# A helical minibinder against a bacterial amidohydrolase

The starting design was a 71-residue minibinder of three helices, with no reliably predicted place on its target, a bacterial amidohydrolase. All structures and binding effects described here came from a prediction model, not from laboratory measurement.

Target: MIIDAHMHIWKRIKGRVRNEQPVLALGSGKIRIGDEEMLGMPASFVDCSALAEYVLAEFDAAGVSAGVVVQEYLDGPQNDYLLDIASQHPERFFMHALPNFFDPDMVQDEAGDLFNRGFRGLKVCGGHLLGKVSLDDRRFFPVWERMESEELILSVDFSEGETQVPEFENVMKAFPNLKVAIGHFGMPNRGGWPGQLELCRYKNVYIECGGIIWLYRSEGYPFKGGLDALRSAGQKIGFHKIMWGSDWPRTMVDFTYRQSLDFIFKDDSIGPEDKAAVLGSNAANLYGFKMSEPVKRVPLITEG

Starting binder: MSFDRERFDKEFDRLVYLIARQAEFFVRNAARAKSEEEFEEALERFREQVESLLDEVASGRLLLWFYFYLR

A model of the two together, with the target as the first chain:
């Protein structure tokens, strides 16, 4: 059973960088941020929508059973869309809500409403908050308290480096049973990685490798540096803490969905039980996906 | 769903773009090579990447039809 522990879907780009600079959709996968134009998703995304049916097609071809949906302020909140998709595909997705942490006085009420509407997870885009709002702001503590008591799951990413690790450590000290997935593998090719990785010493803190192929994109497939980081982390914190994620559709600008999986799936340097844990069973246990028959992979012509 | 010509054409544009990106990675890695062995490694990675993309297109004819029929 294979589970993508970090991916996105969105109906419409309506986000901002750090609550200031708008992200504008230009069509055919292009976005504009200030004076910069770039591909933010594949050019075949004509209207710049990253729809659930697009990623389900990728899942079915690659043999992926389910996806864990995060959200990002770059795309803007997609909460209503995610709930709609969850109702259509109740066994294919786990959804993280995205409330506005730039409004600390209102975030408890907003998060509470989103949880009451059915979200069992919440995303914090920590990098966007750096220098604006601390992750250990006391106005957030009622949110963390509810999440701990109801076993809701927090997805968090940090700025690169160690700056936000101490403030998140204060959250974990106050709420030691909070269930957490750290995003982007803690950015292993950047400074401060050991500090982010050490947060996994908490019982319910995990790490997922969504976007690792982008971090190591200059190497190309099979992303040897990304594999080295995965093995190193597994030796240090245990493979039971590590989950694979694609960061679809963002990483599909430079790579295919199959490449985002197969650099781990076809690697034989990690024992089969540890590989199965990273590719699926760790995420199944954390997010509560039912064990089911594996989705059959569509073979490539060069595969026997 | 009906055949979506614009989406179909954009999938071919994506293939061309991905091949061009692999060529960029090759040029960068080859320029950094400090031995014939390192250059040969960069060339081998480029060849594997392009072959993988072509194999996905050839195998992914079903996937392209899947996108086509689901839209």

Each mutant was made from the baseline, the best design up to that point, and compared with it. Substituted residues always belong to the binder.

## Y17R

Tyr17, on helix 1, had no assignable partner. With arginine there, the mutant scored below the baseline. It too lacked a dependable pose, so no contact explained the drop.

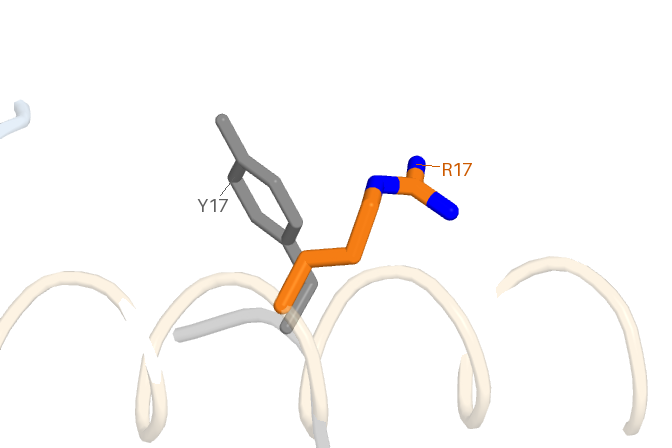
Y17R, with no target residue near enough to draw; close-ups show old side chains in gray, new ones in orange and target residues in blue. These views use one predicted model apiece and draw its polar contacts as dashes; the text goes by what most predictions agree on, which may be fewer bonds.

## Y17R, Q49W, E56L and S59W

The same arginine came with three hydrophobic replacements on helix 2, all at positions without established contacts. The predicted effect was negative. The added greasy surface produced no convincing interface.

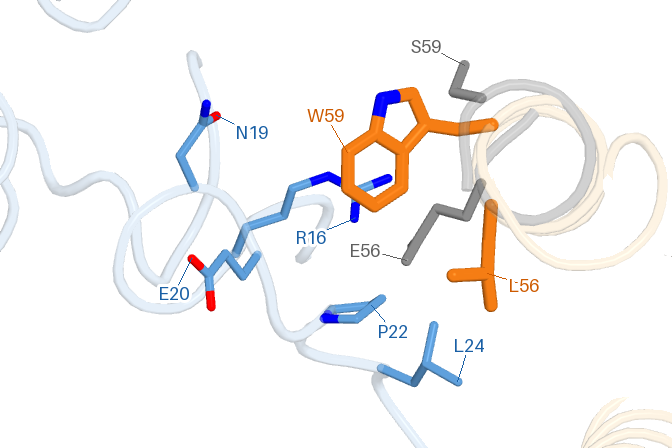
E56L and S59W near target Arg16, Asn19 and Glu20, with the old binder overlaid on the new pose.

## R14Y, Q49S, F68A and Y69H

These substitutions spanned all three helices, again at residues with no known partners. By the model, this mutant was more likely to bind, and it became the baseline.

A defined pose emerged. Tyr14 lay against target Pro42 and Met252 and hydrogen-bonded to the backbone of Met252 and Phe255. Ser49 bonded to the backbone of target Tyr221, Ala68 grazed target Ala57, and His69 found nothing lasting. Tyrosine's ring and hydroxyl made it a plausible anchor, though its contribution was not isolated.

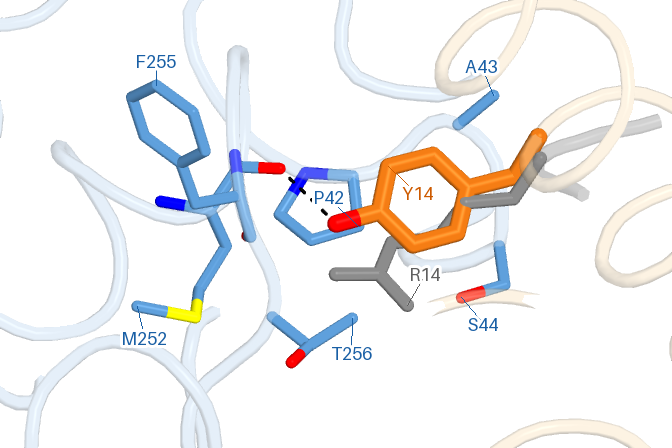
R14Y among target Pro42, Met252 and Phe255.

## R45E, E48Q, E56S and R61K

Arg45 and Glu48 brushed the target around Tyr221. Glu56 hydrogen-bonded to target Thr256 and lay against Arg258, while Arg61 formed a salt bridge with target Glu58. The mutant scored below the baseline, and its pose became uncertain. Serine may have been too short to replace Glu56, but the charge reversal at 45 was also a suspect.

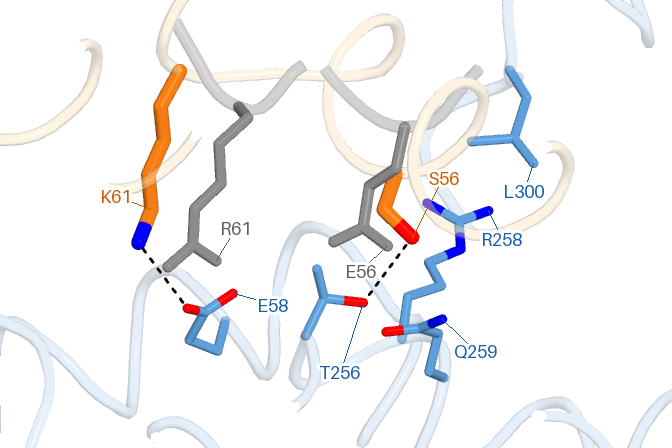
E56S and R61K near target Glu58, Thr256 and Arg258.

## Q22A, S49Q and L64A

Gln22 bonded to the backbone of target Asp254 and rested on Phe255. Ser49 held the target's Tyr221 backbone, and Leu64 skimmed its Ala57. Predicted binding was essentially unchanged, and the baseline stayed. Neither alanine kept a contact, but Gln49 preserved the backbone bond and reached Phe255, perhaps offsetting the losses.

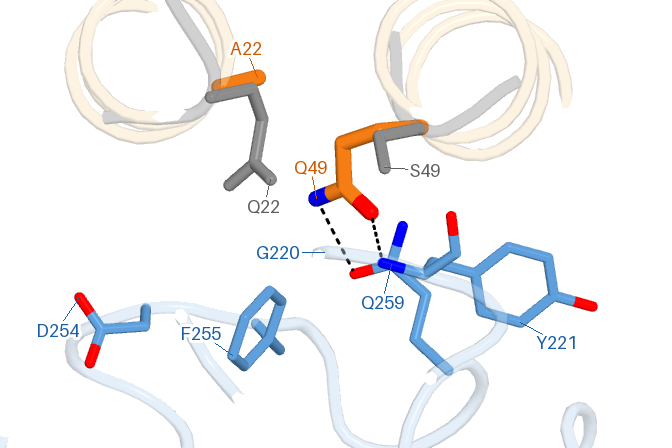
S49Q and Q22A beside target Tyr221, Asp254 and Phe255.

## Y14F, Q22P, E56Y and R61I

All four original residues made polar contacts: Tyr14 and Gln22 with the target's 252–255 backbone, Glu56 with its Thr256, and Arg61 with its Glu58. The predicted effect was strongly negative, and no reliable pose remained. Phenylalanine lacks the hydroxyl, and proline probably distorted helix 1, though the blame could not be divided.

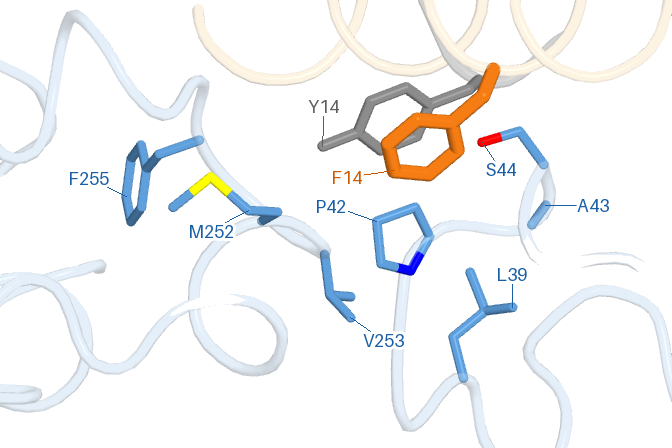
Y14F near target Pro42, Met252 and Phe255.

## L53I and W65V

Leu53 lightly touched target Thr256 and Gln259, while Trp65 had no persistent partner. This pair scored above the baseline and was kept. The new residues' contacts were much the same, but Ser49 traded its backbone bond for packing against target Tyr221 and hydrogen bonds with Gln259. The altered shapes may have let helix 2 settle differently.

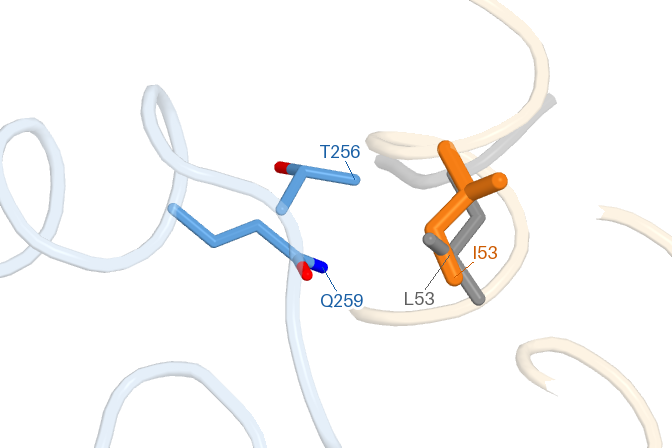
L53I beside target Thr256 and Gln259.

## L18G, R21P and F66I

Leu18 covered target Asp254 and Phe255. Arg21 paired with Asp254, despite the nearby positive charge of target Arg217, and Phe66 made no steady contact. The model judged the mutant far less likely to bind and could not place it confidently. Glycine and proline removed contacting side chains and probably destabilized helix 1 as well.

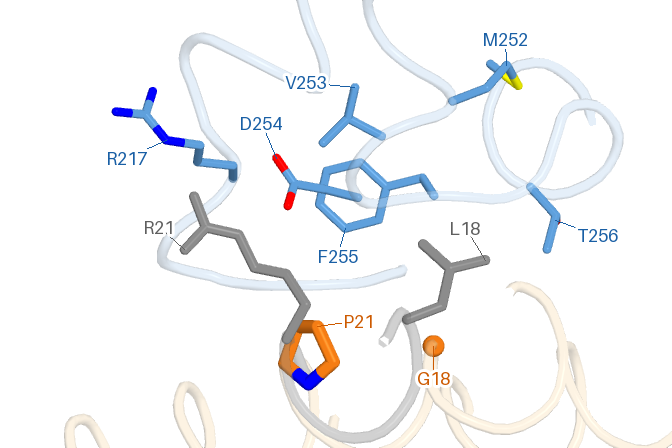
L18G and R21P near target Arg217, Asp254 and Phe255.

## E11T and E48L

Glu11 hydrogen-bonded to target Ser44, and Glu48 lay at the edge of target Tyr221 and Pro222. The predicted effect was positive, so both substitutions were carried forward.

Thr11 and Leu48 only brushed those same residues. Binder Asp55 gained a bond to the backbone of target Thr302, while Tyr14 lost its bond to Phe255. Leucine may have suited the neighboring rings better than a carboxylate, but the contacts offered no clear explanation.

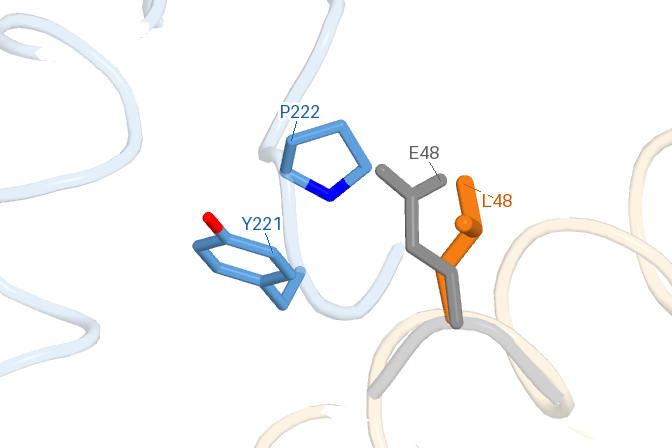
E48L next to target Tyr221 and Pro222.

## R32S and R61Q

Arg32 was away from the interface, and Arg61 now simply leaned on the target's Ala61. The mutant scored level with the baseline and was not kept. Ser32 stayed free, while Gln61 added hydrogen bonds to target Arg258 and the Val298 backbone. Extra contacts evidently did not guarantee a better prediction.

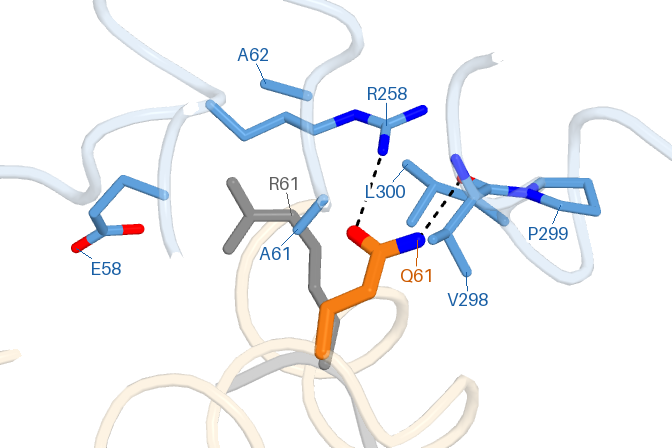
R61Q among target Ala61, Arg258 and Val298.

## A68E

Ala68, on helix 3, had no stable target contact at this stage. Glutamate made the design less likely to bind, by the model. It found no partner either, and Tyr14 regained its bond to the target's Phe255 backbone, so the contacts did not explain the loss. Repulsion from the target's acidic helix, which carries Glu53 and Glu58, was one possibility.

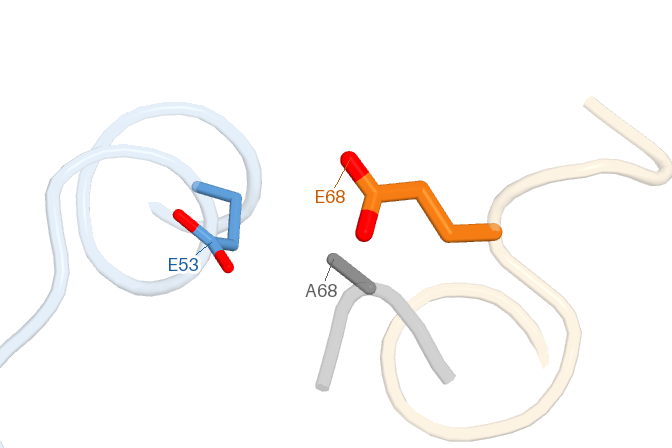
A68E near target Glu53, with the old binder overlaid on the new pose.

## F66Y

Phe66 just reached target Ser44. Adding a hydroxyl had a neutral predicted effect, leaving the baseline in place. Tyr66 made no lasting contact, suggesting a peripheral position.

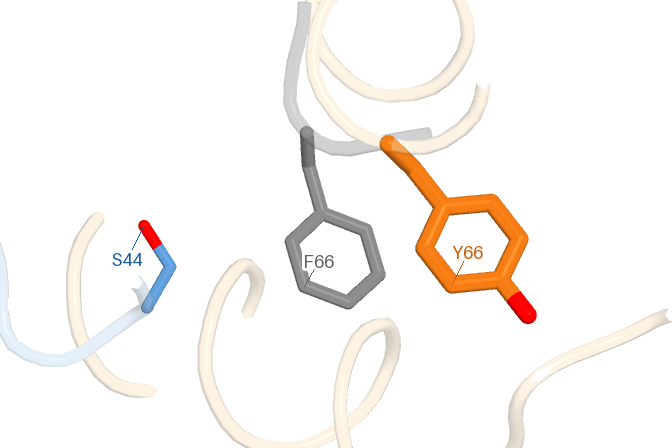
F66Y near target Ser44.

## Y17R, A23L and R61E

Tyr17 rested on target Leu39 and Val253, Ala23 had no partner, and Arg61 still met target Ala61. The mutant scored above the baseline and replaced it.

Arg17 kept the Leu39 contact, bonded to the Val253 backbone and formed a salt bridge with target Asp254. Glu61 paired with target Arg258 and reached Val298, while Leu23 touched nothing. Elsewhere, Ile53 settled against target Gln259 and Ala68 against Tyr54, although Ser59 lost a bond to the target's Ile301 backbone.

Complementary charge was the likely benefit, but no substitution was isolated. Y17R alone had lowered the starting design's standing, so any value it had probably depended on an established pose.

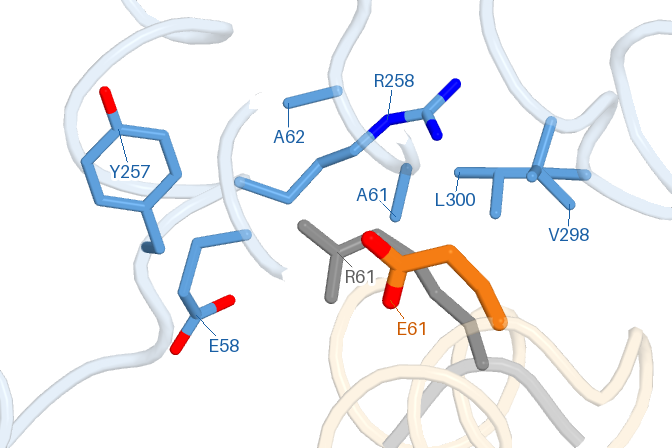
R61E among target Ala61, Arg258 and Val298.

## S52G, I53V and A68E

Ser52 touched target Tyr221 and hydrogen-bonded to Gln259. Ile53 also lay against Gln259, and Ala68 against target Tyr54. Here the predicted effect was sharply negative.

Gly52 and Glu68 had no steady contacts, and Val53 only a faint hold. On helix 1, Arg7 lost target Val46 and Asp47, and Tyr14 lost its packing against Met252. Trimming helix 2 probably loosened the whole fit, on top of a glutamate already disfavored alone.

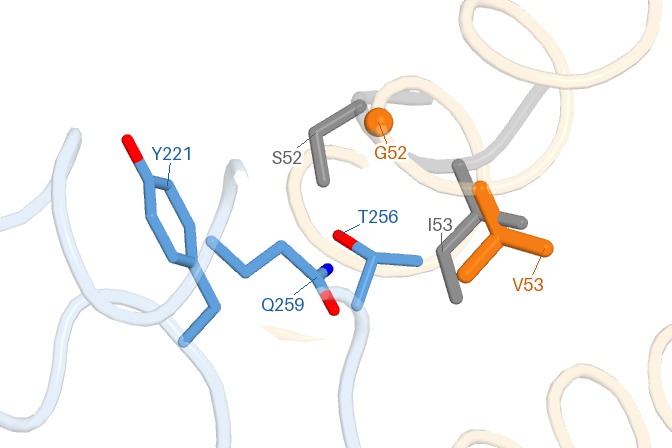
I53V and S52G near target Tyr221, Thr256 and Gln259.

## F25M and N29L

Phe25 spanned target Arg217, Ser218, Asp254 and Phe255, and Asn29 bonded to the Ser218 backbone. By the model, the mutant was less likely to bind. Met25 retained only Phe255, and Leu29 could not make the hydrogen bond. Losing the broad ring and the amide apparently outweighed a new bond from His69 to the target's Ser44 backbone.

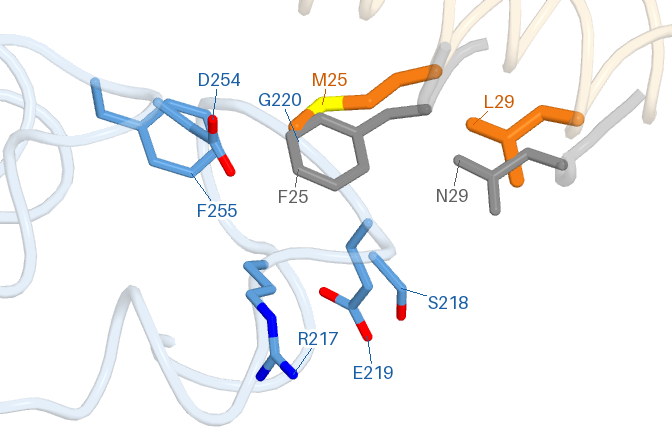
F25M and N29L near target Arg217, Ser218 and Phe255.

## F8L

Phe8, early in helix 1, had no consistent target contact. Leucine scored above it and entered the baseline. Leu8 did not touch the target either, but Tyr14 now lay against target Ser44 and His69 bonded to that residue's backbone. The effect was presumably indirect, through the binder's own packing.

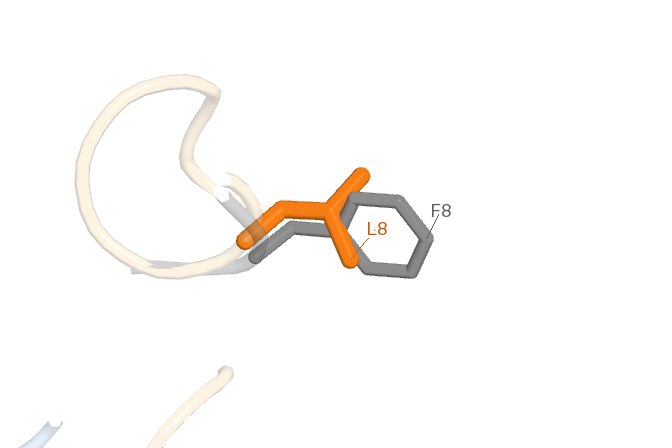
F8L, with no target residue near enough to draw.

## R7H and L64A

Arg7 lay across target Val46 and formed a salt bridge with Asp47, while Leu64 grazed target Ala57 and Val298. The predicted effect was negative.

His7 kept Val46 but lost the salt bridge, and Ala64 only skimmed Ala57. Tyr14 and His69 lost their Ser44 contacts, although Asn29, Leu48 and Glu61 gained others. Since L64A had appeared in a neutral mutant, Arg7 was the likelier loss, though this remained unproven.

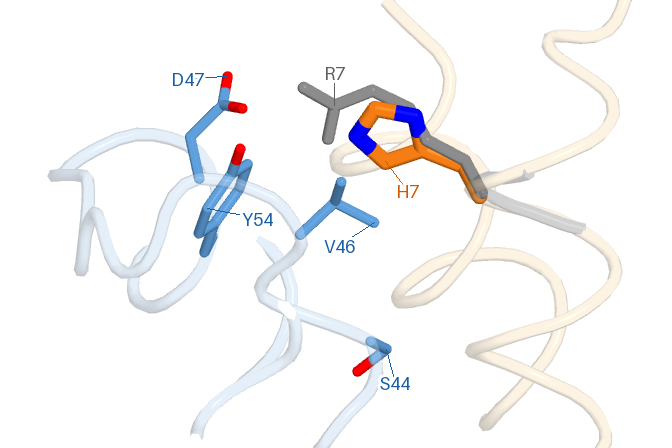
R7H beside target Val46 and Asp47.

## What the target wants from a binder

The best design was the baseline reached with F8L. It scored far above the start, had a confidently predicted interface, and carried F8L, E11T, R14Y, Y17R, A23L, E48L, Q49S, L53I, R61E, W65V, F68A and Y69H.

Final binder: MSFDRERLDKTFDYLVRLIARQLEFFVRNAARAKSEEEFEEALERFRLSVESILDEVASGELLLVFYAHLR

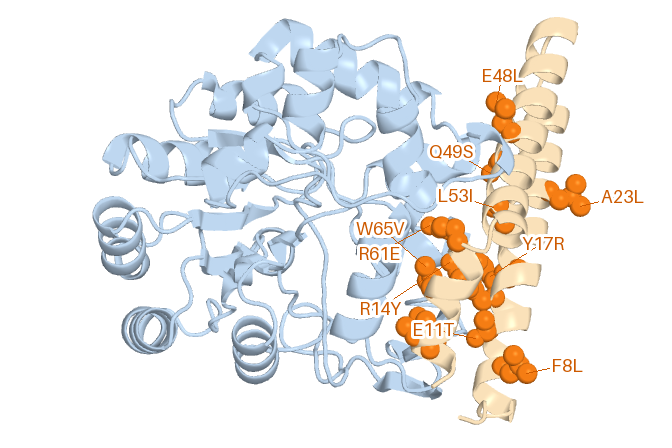
The final complex, with the target in pale blue, the binder in pale orange and side chains changed from the start as orange spheres.

The predictions favored an intact helix 1 along the target's 252–255 segment. It presented tyrosine at 14 for packing and backbone bonds, leucine at 18 and an aromatic ring at 25 against target Phe255, and asparagine at 29 for the Ser218 backbone. Arginines at 17 and 21 matched target Asp254, and another at 7 matched Asp47.

On helix 2, the favored pattern was serines at 49 and 52 and isoleucine at 53 around target Gln259, with Asp55 at the target's 300–302 tail and Glu56 at its Thr256. Helix 3 offered glutamate at 61 to target Arg258, alanine at 68 to Tyr54, and histidine at 69 to the Ser44 backbone. Away from the interface, leucine was preferred to phenylalanine at 8.

The predictions disfavored glutamate at 68, glycine or proline in the contacting helices, and removal of the side chains that paired with target charges or backbone. Most of these preferences came from grouped substitutions, so they are firmer as a pattern than position by position.